The target is the chemotaxis-related protein WspB from Mariprofundus, possibly a single domain of it.

Target sequence: MLLLCFSMEDERYALEASRVHKVIPRVSMKRIPKAPDWVAGVMRYQGTIVPVIDLCVLSLERKCRQRLSSRIILVNYRADNKEEHLLGLLAEQVNETMRRPGTDFGASGLEMEETPYLGGIAHDREHMVQWIEIDKLLPVKVQELLFQRDQGAAH

Starting minibinder sequence: NGFYMSEQEYYDLFMRMMNSNPDLSFDEALEFMNLRVPDEGKPEIRKLVRKWYDEFMAAKAAQ

All structures and binding effects described here are computed predictions, not measurements.

The first variant carries M5E, and predicted binding improves. In a binder loop, methionine only grazes target R71, whereas glutamate forms a salt bridge with it. This charge pairing probably explains the gain, and the variant becomes the current lead.

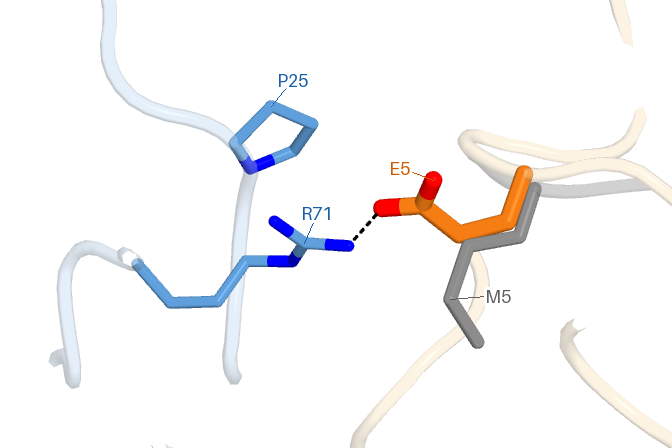
M5E beside target P25 and R71, with the old side chain gray, the new one orange and target residues blue. Throughout, dashed lines are the polar contacts of just the one model drawn; some don't hold up in repeat predictions, and the text doesn't count them.

The L24W/V37Q variant's predicted affinity falls sharply. In the current lead, loop residue L24 rests against target R99, and loop residue V37 makes a backbone hydrogen bond to target K22. The variant cannot be placed reliably on the target, and the two swaps' effects cannot be separated.

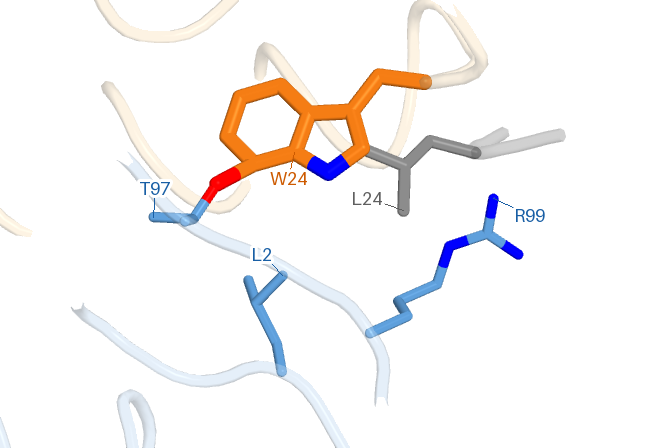
L24W with target L2, T97 and R99.

Modelled binding for L24F seems far weaker than for the current lead, again without a dependable complex. An aromatic ring may be too bulky for leucine's place against target R99, which would also fit the tryptophan result.

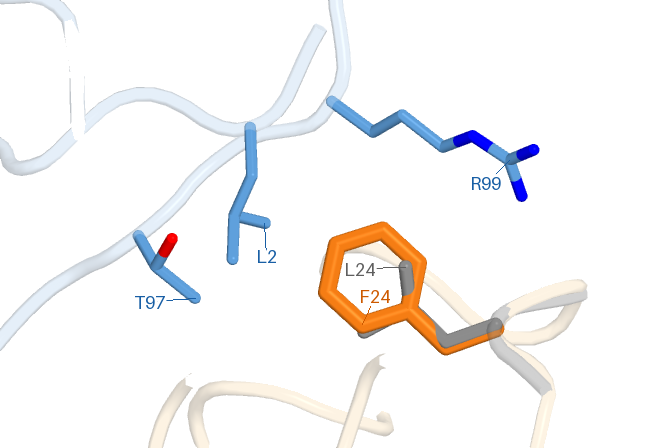
L24F, laid onto the earlier design's pose, with target L2, T97 and R99.

With E5W and N21Q, predicted binding worsens greatly and the docking becomes uncertain. Tryptophan cannot keep the salt bridge to target R71. Glutamine lengthens a loop side chain that hydrogen-bonds to the backbone of target T97 and R99. Either swap could be responsible.

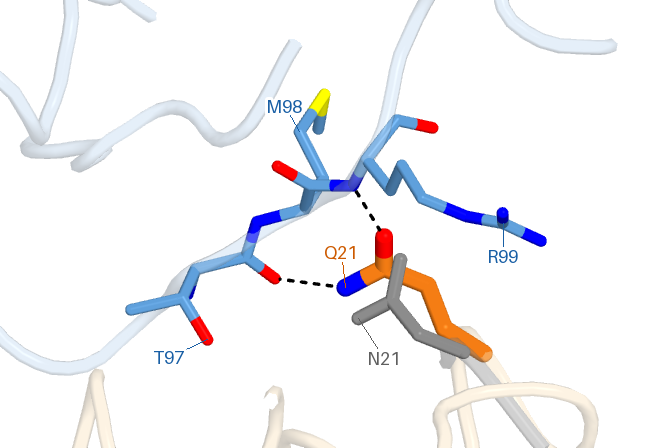
N21Q with target T97, M98 and R99.

The E5K/D23E variant's computed affinity drops steeply, with no trustworthy binding mode. Lysine brings positive charge toward target R71. Loop residue D23 holds target R99 through a salt bridge and a backbone hydrogen bond, and glutamate retains the charge but may reach too far.

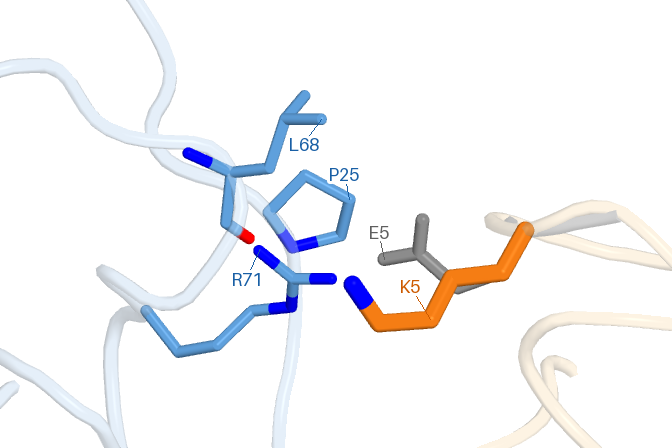
E5K, laid onto the earlier design's pose, with target P25, L68 and R71.

Predicted binding for N21I is far below that of the current lead, and its placement is unresolved. Isoleucine has no amide to hydrogen-bond with the backbone of target T97 and R99. Together with the glutamine variant, this suggests that both asparagine's polarity and its length matter.

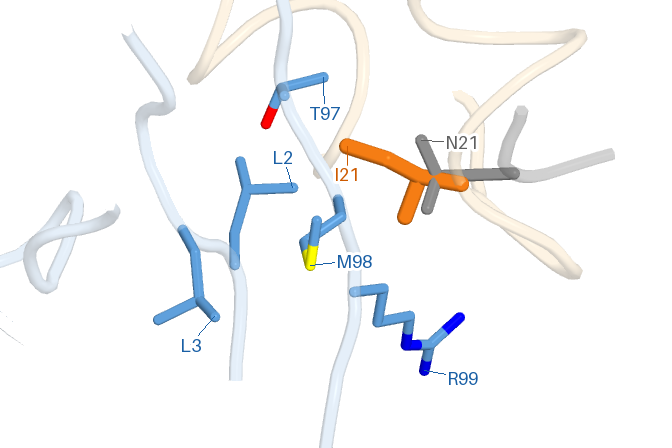
N21I, laid onto the earlier design's pose, with target L2, L3, T97, M98 and R99.

The next swap is D23Y, and modelled binding deteriorates severely, leaving no credible complex. A large neutral ring replaces the carboxylate paired with target R99. The site appears to prefer a short acidic side chain.

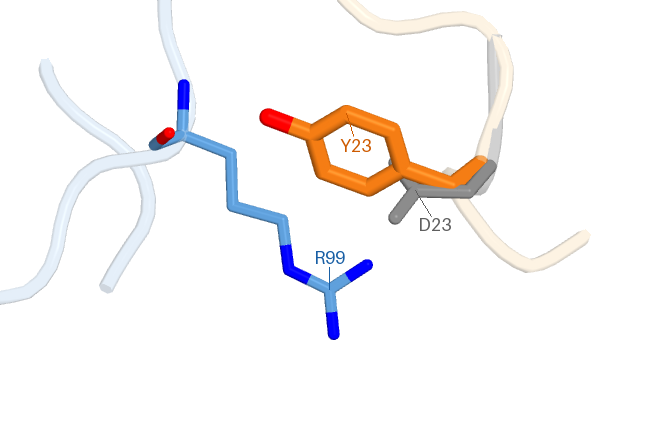
D23Y, laid onto the earlier design's pose, with target R99.

The Y4H/R16S/E28Q variant's predicted affinity decreases greatly, and its docking is unreliable. The swaps shrink the loop ring lying on target I24 and P25, shorten the helix 1 residue against target N95, and neutralize the helix 2 partner of target R99. Their contributions are not isolated.

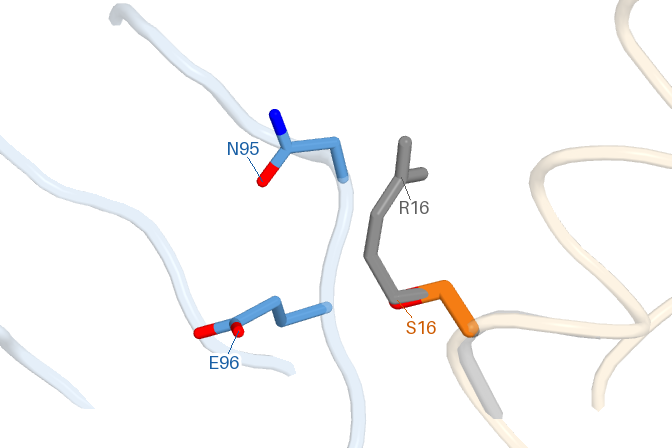
R16S, laid onto the earlier design's pose, with target N95 and E96.

Computed binding for R36H/K42A seems about level with the current lead. In helix 2, histidine keeps arginine's contact with target V23 and removes a positive charge near target R71, but loses a hydrogen bond to the backbone of target V94. In helix 3, alanine removes a like charge near target K22 and makes no lasting contact. Gains and losses may cancel, and neither swap is retained.

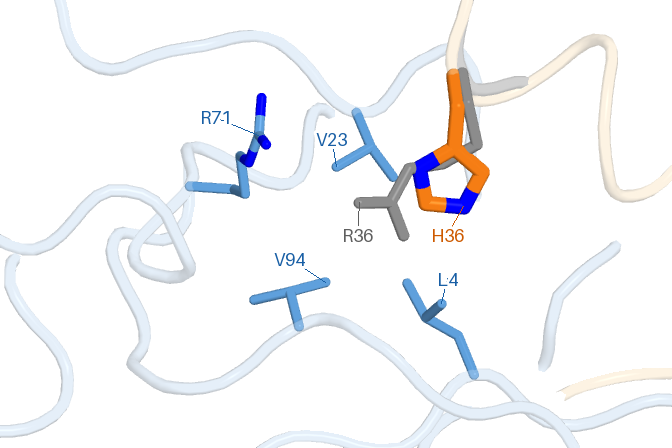
R36H with target L4, V23, R71 and V94.

Under E5D, N21S and D39S, predicted binding worsens markedly, with no settled arrangement on the target. Shorter side chains at 5 and 21 may fall short of target R71 and the T97/R99 backbone. Serine also removes the salt bridge from D39, in helix 3, to target K22.

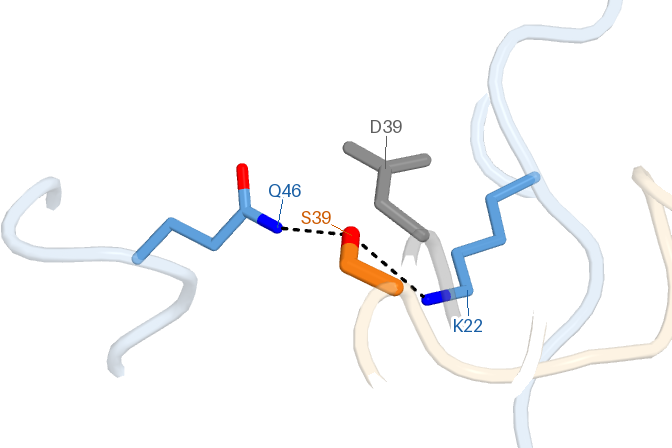
D39S with target K22 and Q46.

The D23V/R36K/D39A variant's modelled affinity is greatly reduced, and the complex is poorly defined. It gives up the acids paired with target R99 and K22, while lysine leaves a positive charge near target R71. The loss of D23 could suffice, although this combination cannot establish that.

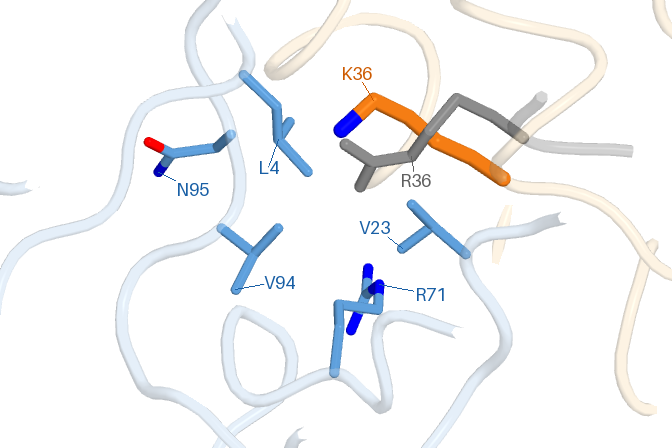
R36K with target L4, V23, R71, V94 and N95.

Predicted binding for Y4L/L24E is much weaker than for the current lead, and no reliable placement emerges. Leucine removes the aromatic face over target I24 and P25. Glutamate might seem a natural partner for target R99, but it sacrifices the nonpolar contact made by L24.

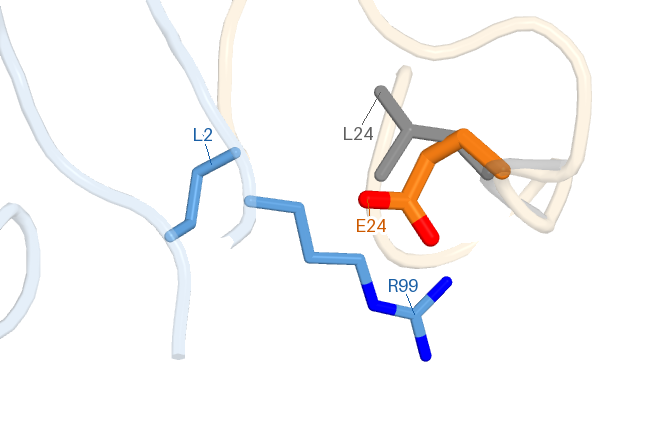
L24E, laid onto the earlier design's pose, with target L2 and R99.

Combining Y4W, S20R and R36F improves predicted binding. Tryptophan covers target K22 as well as I24 and P25. In helix 1, where serine had no persistent contact, arginine forms salt bridges with target E96 and D124, despite target R125 nearby. Phenylalanine gives up the hydrogen bond to target V94 but lies against target V23 and R71 without arginine's charge repulsion. Any of these may contribute, and all three enter the current lead.

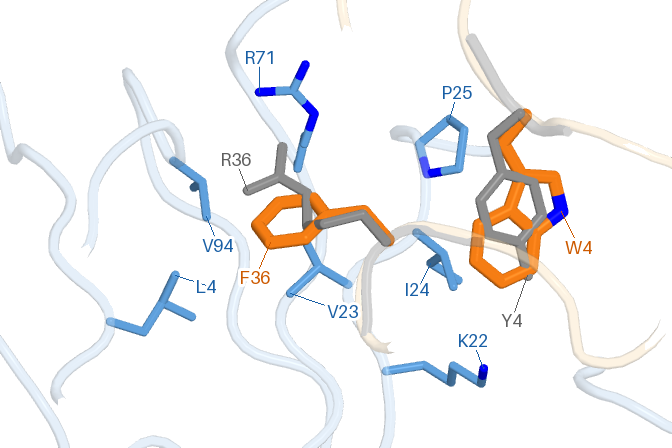
Y4W and R36F with target L4, K22, V23, I24, P25, R71 and V94.

The R16E/L35W variant's computed affinity is roughly maintained. Glutamate hydrogen-bonds to target N95 but loses arginine's contact with target E96. In helix 2, tryptophan keeps the contact with target V20 and the backbone hydrogen bond to target V23, and also reaches target L2, L4 and A17. Other contacts shift both ways, with binder M17 leaving target T97 and binder F32 trading target L4 for N95. The larger footprint brings no clear benefit, and the current lead stands.

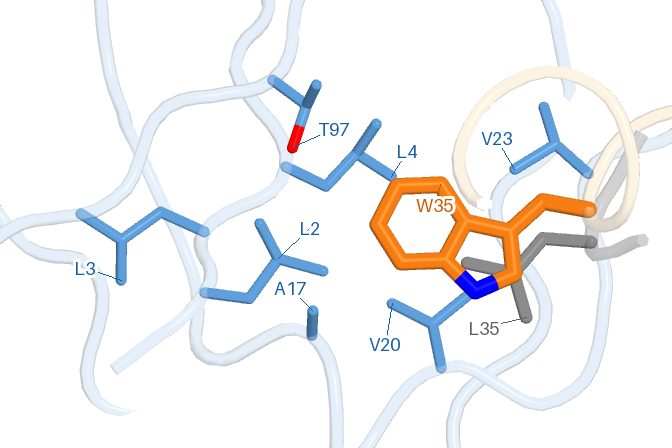
L35W with target L2, L3, L4, A17, V20, V23 and T97.

Modelled binding for R20M/E28A/F32R seems far weaker than for the current lead. Methionine still touches target E96 but loses the salt bridges to it and D124, and alanine loses the bridge to target R99. In helix 2, F32 lay against target L4, E96 and T97, whereas arginine meets target L2 and brings like charge near target R99. Hydrogen bonds from binder N21 to target T97 and binder N34 to target K22 also disappear, suggesting a broadly loosened interface.

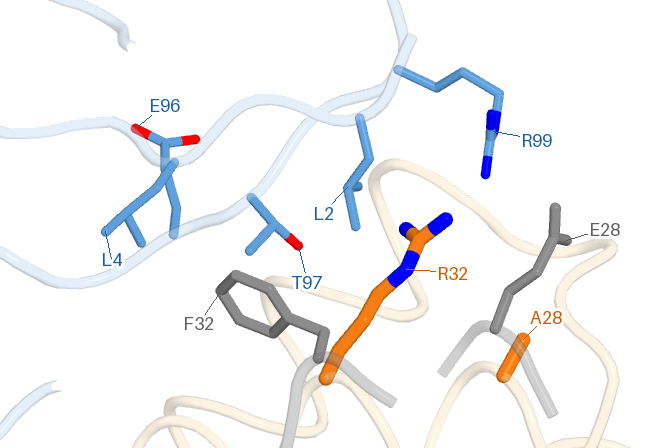
F32R and E28A with target L2, L4, E96, T97 and R99.

With W4Y, R20K and D39E, predicted binding worsens. Tyrosine keeps target I24 and P25 but no longer covers K22. Lysine still bridges target E96 and D124 and also touches target M98, while glutamate still bridges target K22. The smaller ring or altered salt-bridge geometry may be responsible, but the contacts explain the decline only partly.

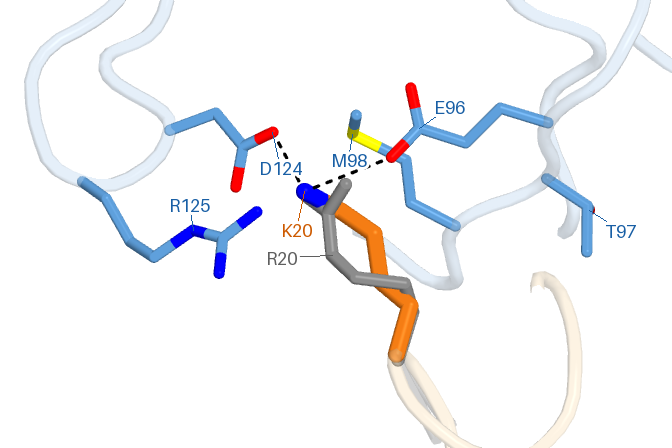
R20K with target E96, T97, M98, D124 and R125.

The R16M/D39F variant's predicted affinity decreases sharply. Methionine stays against target N95 but loses E96, and phenylalanine only brushes target K22, where aspartate made a salt bridge. Since the R16E variant tolerated losing the E96 contact, the missing acid at 39 is the likelier cause.

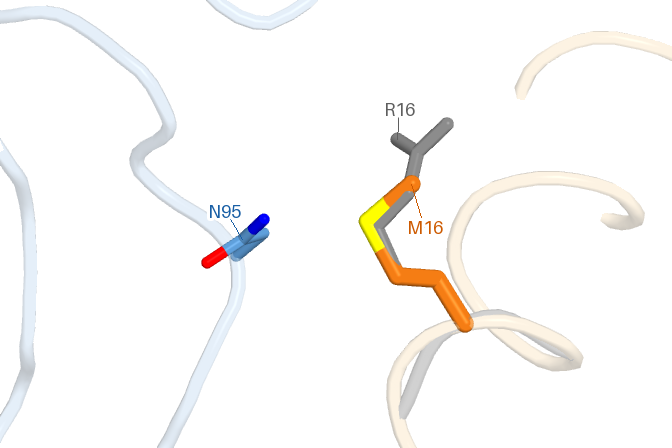
R16M with target N95, the old binder laid onto the new pose.

Computed binding for E5M/E31K is stronger than for the current lead. Restoring methionine replaces the salt bridge to target R71 with a glancing contact, and neither residue at 31, in helix 2, steadily contacts the target. Binder W4 gains a contact with target V23, but the contacts do not clearly explain the improvement. Both swaps are kept, so the R71 salt bridge appears dispensable in this background.

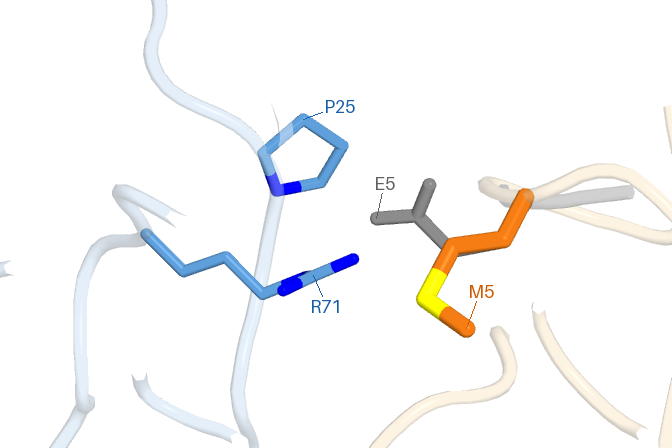
E5M with target P25 and R71.

This last variant is the best overall. It differs from the start by Y4W, S20R, E31K and R36F, with a confidently modelled interface and far better predicted binding.

Final sequence: NGFWMSEQEYYDLFMRMMNRNPDLSFDEALKFMNLFVPDEGKPEIRKLVRKWYDEFMAAKAAQ

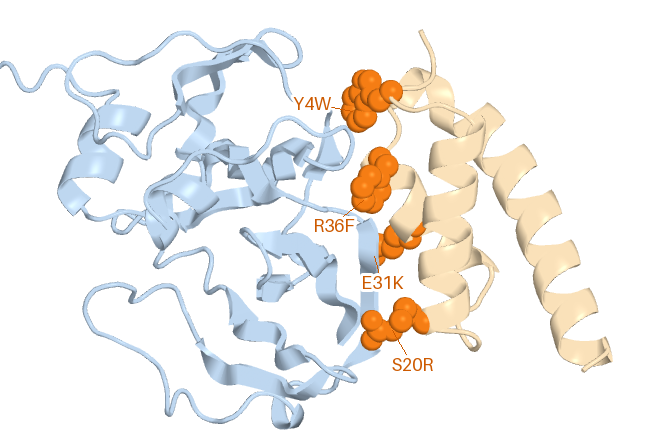
The final complex, with the target pale blue, the binder pale orange and side chains that differ from the start as orange spheres.

The predictions favor a binder that engages two stretches of the target, V20 to P25 and N95 to R99. Along the first, they favor a large aromatic at binder position 4 over target K22 to P25, a hydrophobic residue at 35, and phenylalanine at 36 against target V23 and R71. Backbone hydrogen bonds from binder positions 34, 35 and 37 secure this stretch, and aspartate at 39 pairs with target K22.

Along the second, they favor asparagine at binder position 21 for the backbone of target T97 and R99, arginine at 20 for target E96 and D124, glutamate at 28 for target R99, and phenylalanine at 32 against target L4 and T97. The preferences at 4, 20, 28, 32, 36 and 39 rest on combined swaps, while positions 5, 16, 35 and 42 allow some variation.

Single swaps argue most directly against replacing binder N21 with a hydrophobic residue or putting aromatics in place of D23 or L24. Removing the acids that face target K22 and R99, or adding positive charge beside R99, also accompanies large predicted losses.